# Designing a nanobody against a putative pre-16S rRNA nuclease

The target is a bacterial putative pre-16S rRNA nuclease.

Target sequence: MGKILGLDIGSKRVGVAISDELAFLAHPLKTIPWKGYKLFAREIENLINEHSITRIVVGVPYTLEGNVSQKTGEILRLIEKLRRRFTTIPIIEIDESLSTKRAHDVLHRVGKKPSKKRQQIDQIAAVFILQDYLDSIR

Starting nanobody, numbered sequentially along the chain: QLQLVESGGGLVQAGGSLRLSCTASGSVSGMGWFRQGPGKEREFVASINWLIGGIYYVDSVKGRFTISRDNAKNTLYLQMNSLKSEDTAVYYCAAFSLDLFDAEPHWGKGTRVTVSS

Here is the predicted structure of the unmutated complex.
Amino acid sequence: MGKILGLDIGSKRVGVAISDELAFLAHPLKTIPWKGYKLFAREIENLINEHSITRIVVGVPYTLEGNVSQKTGEILRLIEKLRRRFTTIPIIEIDESLSTKRAHDVLHRVGKKPSKKRQQIDQIAAVFILQDYLDSIR
Amino acid sequence: QLQLVESGGGLVQAGGSLRLSCTASGSVSGMGWFRQGPGKEREFVASINWLIGGIYYVDSVKGRFTISRDNAKNTLYLQMNSLKSEDTAVYYCAAFSLDLFDAEPHWGKGTRVTVSS
């Protein structure tokens, strides 16, 4: 079984988490600056090849009522573009309306560090998204 | 390279308790316990995601086993209560190194737990 990539897609950055082949734990990988779809898709392709990724999990921030906001719609459209480009890689949606808050709570508990900022939040949010998926399949 | 040292295994009667320990030599992003019973495949037991604090158990040990950590000692614990003969196995500590960002788990050598009737 290959490794699984988890994505927290934001307007300016994408947080990336990765799993082991045993689907044991999610851990932070990197933050990708958003510079348009073409460059983003290239980054994803490189990660797929470098780490032998076999699945991608993407957080989708639905509202509490389950409605689709404009931001959520943009994420869903991006997911469809990724599915068309990476036809052999399943892309799984995870409801993550609370993952960013949970990431903030983690960083707050470990103390306030001026140097651990938006990139760390994005990566930790991606870890929550991916770990929730890993727990659902075992 | 990340090193894991387990301890705390032994012989115990059914209904008894044991506490396993695993000390890691470096920073980790997560740690957990697997076990391998006689003639069986290695199976997941419990884990802690070190970064987000999430704790997970296989259904067969829920309510009986408690996983915990001591960050100052870089040590993972597994408190095993109400032990059953089915819990007899070699217990392995597993971890992912944060410093090396290794995509492969690191394994300890294992500690044997034997539950007698």
């Amino acid at each position: 079984m290959g490794k699984i990539l988890g994505l927290d897609i934001g307007s300016k950055r994408v947080g990336v988490a990765i799993s082991d082949e045993l689907a044991f734990l999610a851990h932070p990988l990197k933050t990708i600056p958003w510079k348009g779809y073409k460059l983003f898709a290239r980054e994803i392709e490189n990660l797929i090849n470098e780490h032998s990724i076999t699945r991608i999990v993407v957080g989708v921030p639905y509202t509490l009522e389950g409605n689709v906001s404009q931001k959520t719609g943009e994420i869903l459209r991006l997911i469809e573009k990724l599915r068309r480009r990476f036809t052999t890689i399943p892309i799984i949606e995870i409801d993550e309306s609370l993952s960013t808050k949970r990431a903030h709570d983690v960083l707050h508990r470990v103390g306030k560090k001026p140097s651990k900022k938006r990139q760390q939040i994005d990566q930790i949010a991606a870890v929550f998204i991916l770990q929730d998926y890993l727990d659902s399949i075992r | 390279q990340l090193q894991l040292v387990e301890s705390g295994g032994g012989l115990v009667q059914a209904g008894g308790s044991l506490r396993l320990s695993c000390t890691a030599s470096g920073s980790v992003s997560g740690m957990g316990w697997f076990r391998q019973g006689p003639g069986k495949e290695r199976e997941f037991v419990a884990s802690i995601n070190w970064l987000i604090g999430g704790i997970y158990y296989v259904d067969s040990v829920k309510g009986r086993f408690t996983i915990s950590r001591d960050n100052a000692k870089n040590t993972l614990y597994l408190q095993m209560n109400s032990l059953k003969s089915e819990d007899t196995a070699v217990y392995y500590c597993a971890a992912f190194s944060l410093d090396l960002f290794d995509a492969e788990p690191h394994w300890g050598k294992g500690t044997r737990v034997t539950v007698s009737s």

All structures and binding effects described here are computed predictions, not experimental measurements.

## The binder's loops and nearby framework

Problem: What do the binder replacements Y56L, beside CDR2, and A103W, in CDR3, do together?

Solution: Predicted binding is about unchanged, so the starting nanobody remains the working design. W103 reaches target I18, H27, L29 and H51, whereas alanine only grazes target K3. L56 rests against target D135 and R138 but lacks tyrosine's hydrogen bond to D135, and binder E104 loses its salt bridge with target K3. Added packing and lost polar contacts may cancel.

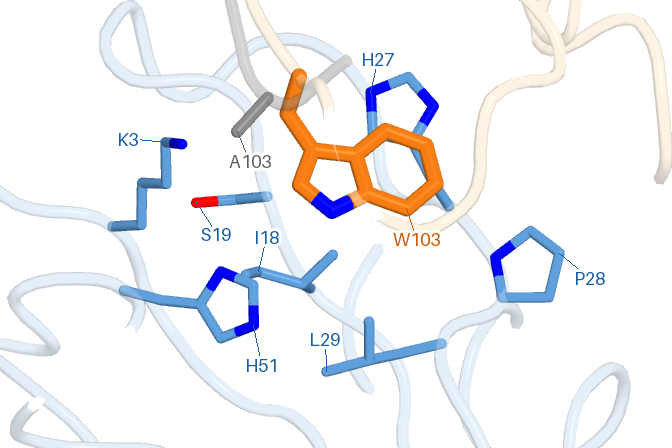
Binder A103W, with the old side chain gray, the new one orange, and target residues including I18, H27, L29 and H51 blue. These views use one predicted model apiece and draw its polar contacts as dashes; the text goes by what most predictions agree on, which may be fewer bonds.

Problem: How does S29Y, in the binder's CDR1, fare?

Solution: It is predicted to impair binding severely and is dropped. Serine lightly brushes target H27, while the tyrosine variant cannot be placed reliably on the target. The ring may be too bulky here.

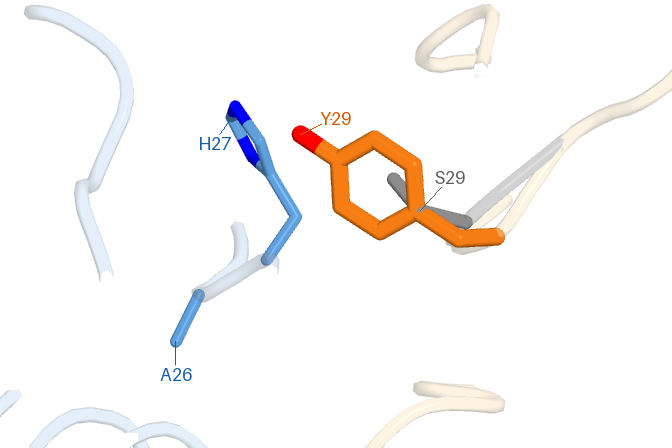
Binder S29Y overlaid on the earlier design's pose, near target A26 and H27.

Problem: What follows from pairing G32W, in the binder's framework, with N49Y, in CDR2?

Solution: The result is a large predicted loss, and neither is kept. In the working design, G32 just reaches target F24, while N49 lies against target L25 and hydrogen-bonds to target Q131 and the A26 backbone. The variant has no dependable binding arrangement. The rings may crowd this region, but their effects cannot be separated.

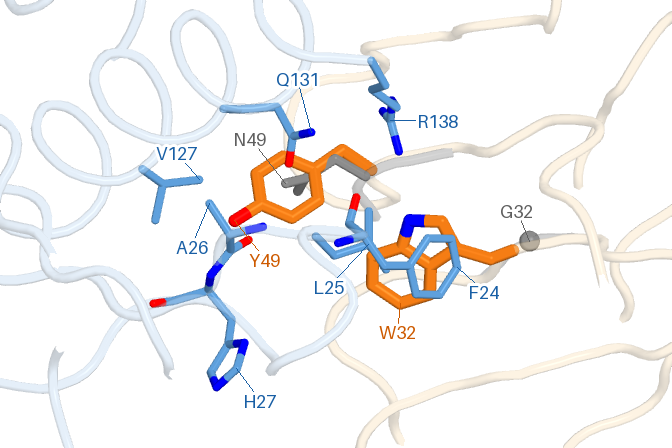
Binder G32W and N49Y superimposed on the earlier pose, with target F24, L25, A26 and Q131.

Problem: What if the binder takes N49W together with G30V, in CDR1?

Solution: This pair is expected to hurt badly, leaving the working design unchanged. It replaces a glycine that skims target L25 and the asparagine that bonds to target A26 and Q131. No trustworthy pose emerges, so crowding and lost hydrogen bonds are only possible explanations.

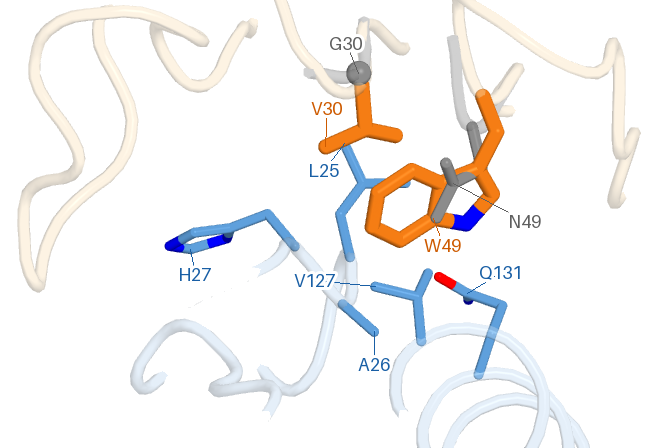
Binder G30V and N49W laid onto the earlier pose, beside target L25, A26 and Q131.

## Around the target loop from D20 to A26

Problem: How does P105I, late in the binder's CDR3, affect binding?

Solution: It is predicted to improve binding and joins the working design. Proline makes only glancing contact with target D20, whereas isoleucine packs against target D20, L22 and F24. Binder A103 also gains contact with target I18. The branched hydrocarbon probably helps by covering the target loop's nonpolar leucine and phenylalanine.

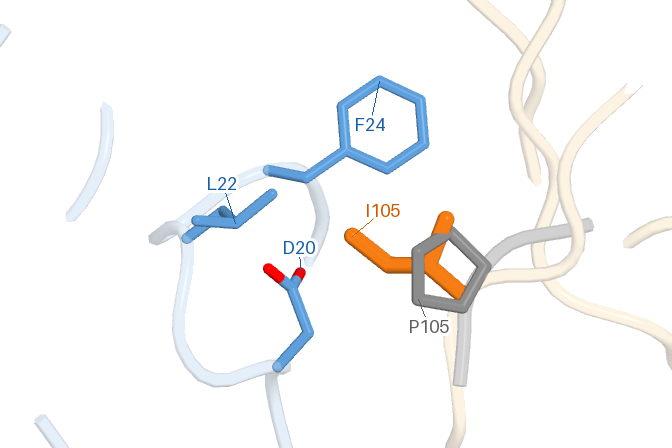
Binder P105I with target D20, L22 and F24.

Problem: What happens when binder S29Y is combined with I105L?

Solution: A large predicted loss follows, so S29 and I105 stay. Leucine retains target D20 and F24 but misses L22. S29 hydrogen-bonds to target H27 in the working design, whereas Y29 bonds to the target A26 backbone. Meanwhile, binder N49 loses its hold on target L25, A26 and Q131. Binder L51 gains target V106, and binder F101 gains target P28 and Q123, without making up the difference. Tyrosine may displace N49, consistent with its poor showing alone, though leucine may also contribute.

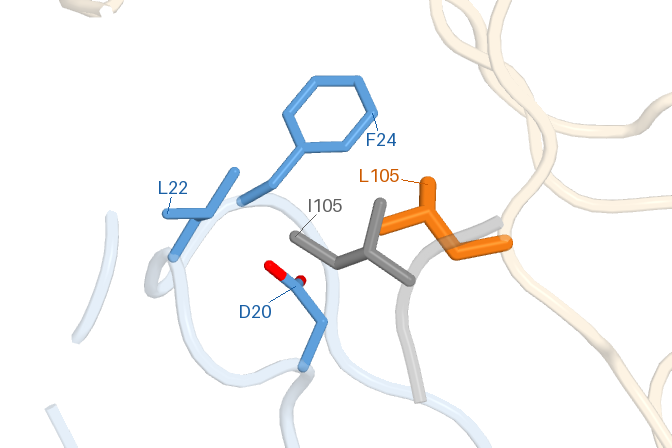
Binder I105L beside target D20, L22 and F24.

Problem: How does the binder respond to N49Y with F96Y, in CDR3?

Solution: The variant is predicted to impair binding and is set aside. Y49 keeps asparagine's contacts with target L25 and A26 and adds V127, but touches Q131 without a hydrogen bond. Y96 keeps phenylalanine's packing, adding target F24 and a hydrogen bond to target D20. Elsewhere, binder L100 takes over target P28 from binder L51, binder A103 leaves target I18, and binder E104's salt bridge to target K3 breaks. The lost interactions may outweigh the new ones.

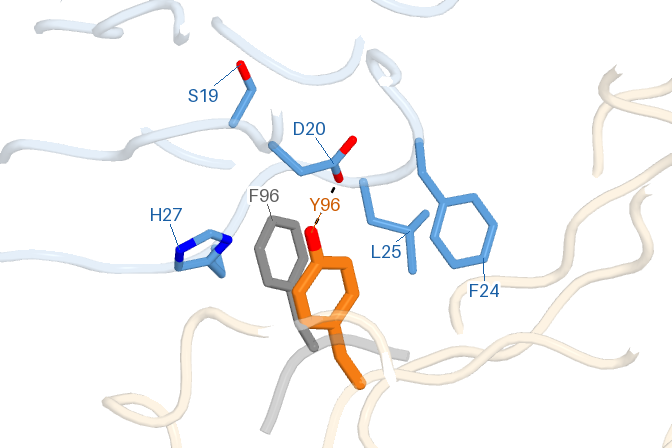
Binder F96Y among target D20, F24, L25 and H27.

Problem: What does A95M, near the start of the binder's CDR3, do?

Solution: It is expected to make little difference and is not adopted. Methionine, like alanine, scarcely meets target F24, so its extra length apparently adds nothing to the interface.

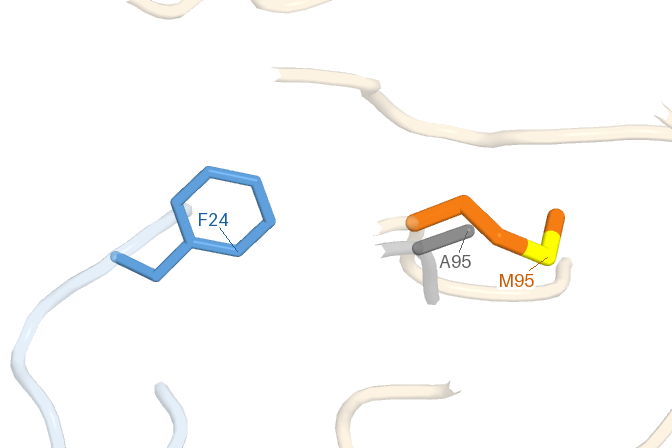
Binder A95M with target F24.

Problem: What is the effect of the binder replacement F96W?

Solution: It is expected to hurt, and F96 stays. Phenylalanine lies against target D20, L25 and H27, but tryptophan gives up H27. Binder N49 also loses target L25, and binder A103 loses target I18. The larger ring seems to fit less well and disturb nearby packing.

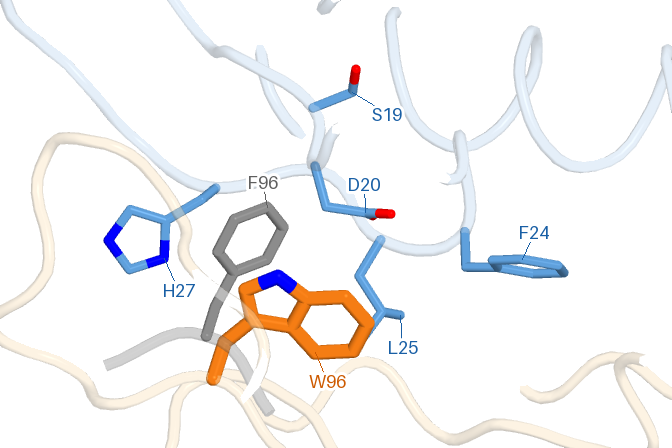
Binder F96W near target D20, L25 and H27.

## CDR3 and the CDR2 flank

Problem: How does a binder carrying Y56E and I105H compare?

Solution: It is predicted to impair binding greatly and is discarded. In the working design, Y56 rests on target D135 and I105 covers target D20, L22 and F24, but the variant's placement is uncertain. Glutamate could repel D135, and polar histidine could suit L22 and F24 poorly. This pair alone cannot distinguish those explanations.

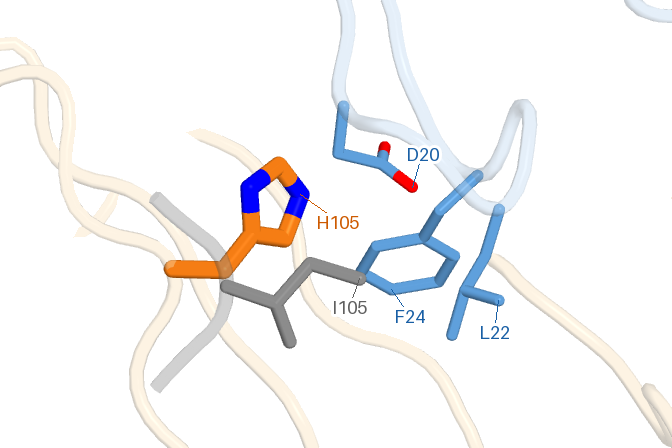
Binder I105H overlaid on the earlier pose, with target D20, L22 and F24.

Problem: What comes of S97F in the binder's CDR3?

Solution: The predicted effect is roughly neutral, so serine remains. S97 grazes target H27, while phenylalanine finds no lasting target partner. Neighboring binder F96 picks up target F24 without evident benefit.

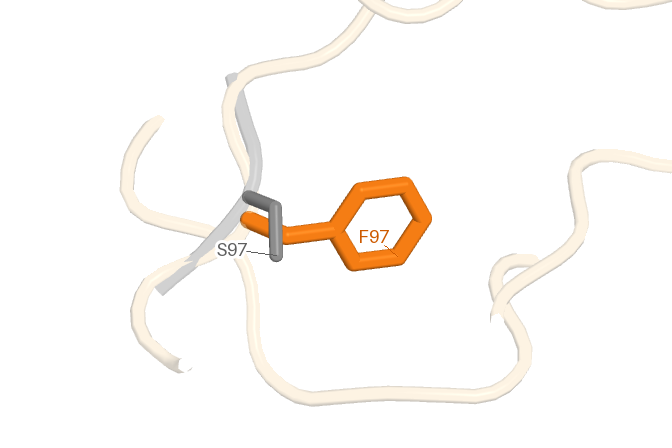
Binder S97F, with no target residue near enough to draw.

Problem: How does A94F, at the base of the binder's CDR3, turn out?

Solution: It brings a large predicted loss and is rejected. Alanine sits directly against target F24, and with phenylalanine the complex cannot be modelled confidently. A methyl group probably fits where a ring would obstruct the target's own side chain.

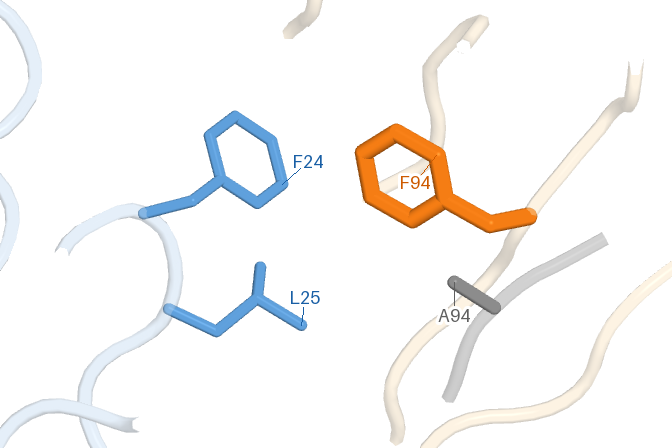
Binder A94F with target F24 and L25.

Problem: What do the binder replacements G30S and F96T do together?

Solution: They are expected to hurt severely, and neither carries forward. The working design has G30 just touching target L25 and F96 spanning target D20, L25 and H27, while the variant lacks a convincing pose. Threonine may be too small to substitute for the ring, or position 30 may need glycine.

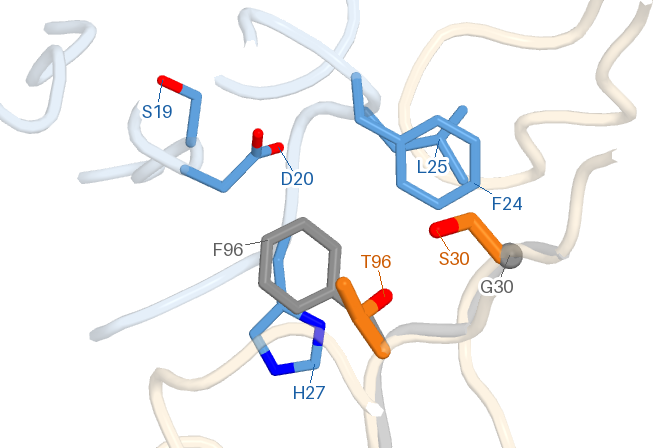
Binder G30S and F96T laid onto the earlier pose, near target D20, L25 and H27.

Problem: What happens when binder Y56E is paired with S97Y?

Solution: Predicted binding holds about level, and the working design stands. Like tyrosine, E56 contacts target D135, although this now brings negative charges together. Y97 loses serine's faint contact with target H27 and forms no stable alternative. Since Y56E is tolerated here, I105H is the likelier cause of the earlier Y56E and I105H result, though it is never tested alone.

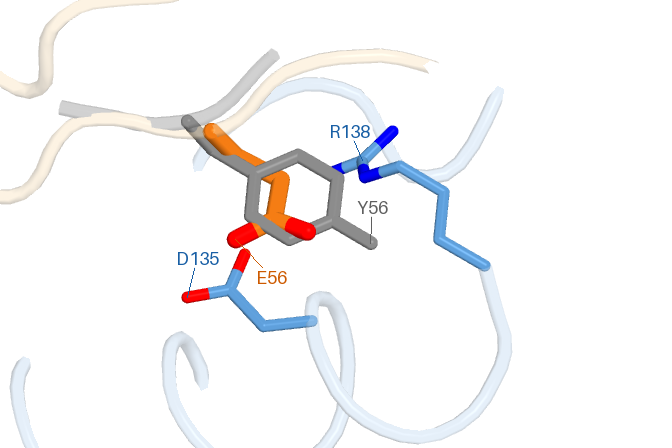
Binder Y56E beside target D135 and R138.

Problem: How do F101P and A103Q, both in the binder's CDR3, affect binding?

Solution: They give a predicted gain, and both enter the working design. Beforehand, F101 brushes target L29, while A103 touches target I18 and makes a backbone hydrogen bond to target K3. Neither new residue contacts the target consistently. Binder L98 gains target P28, but binder F96 loses target D20 and binder E104 loses its salt bridge to target K3. These contacts do not readily explain the gain. Proline might favor a useful loop shape, but neither replacement can be credited alone.

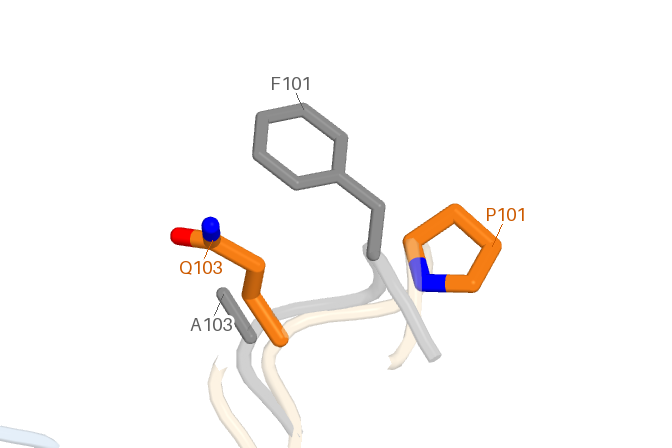
Binder F101P and A103Q, with the old binder laid onto the new pose and no target residue close enough to draw.

## The whole interface

The best design carries F101P, A103Q and P105I. It shows a large predicted gain over the start, with moderate confidence in the modelled interface.

Final sequence: QLQLVESGGGLVQAGGSLRLSCTASGSVSGMGWFRQGPGKEREFVASINWLIGGIYYVDSVKGRFTISRDNAKNTLYLQMNSLKSEDTAVYYCAAFSLDLPDQEIHWGKGTRVTVSS

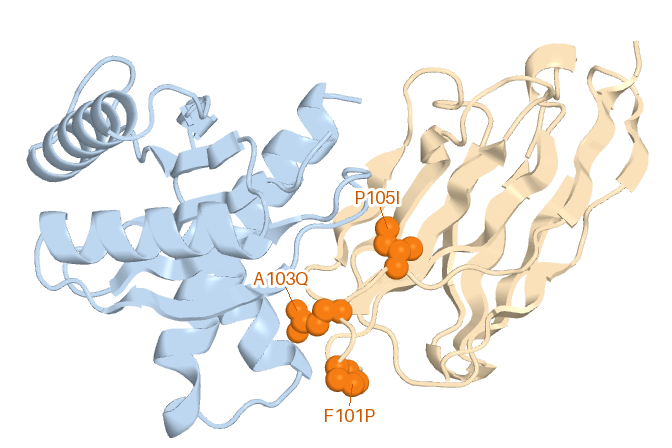
The final complex, with the target pale blue, the binder pale orange and side chains that differ from the start as orange spheres.

The predictions favor close, largely nonpolar packing around the target loop. Binder F34, F44, S47, A94 and I105 surround target F24, while binder F34, I105 and W107 cover target L22. Small alanine suits position 94, and branched, hydrophobic isoleucine suits 105.

Nearby, the favored binder keeps the compact amide of N49 for hydrogen bonds to target A26 and Q131, and phenylalanine at 96 against target H27. Binder L51 and L98 meet target P28, and binder I52 lies on target helix residues V127, F128 and Q131. Binder positions 56, 95 and 97 appear more tolerant, while P101 and Q103 are favored as a pair despite lacking steady target contacts.

The predictions argue against aromatic bulk at binder positions 29 and 94 and tryptophan at 96. Replacing binder G30, G32 or N49 also looks risky, although that evidence comes only from paired replacements.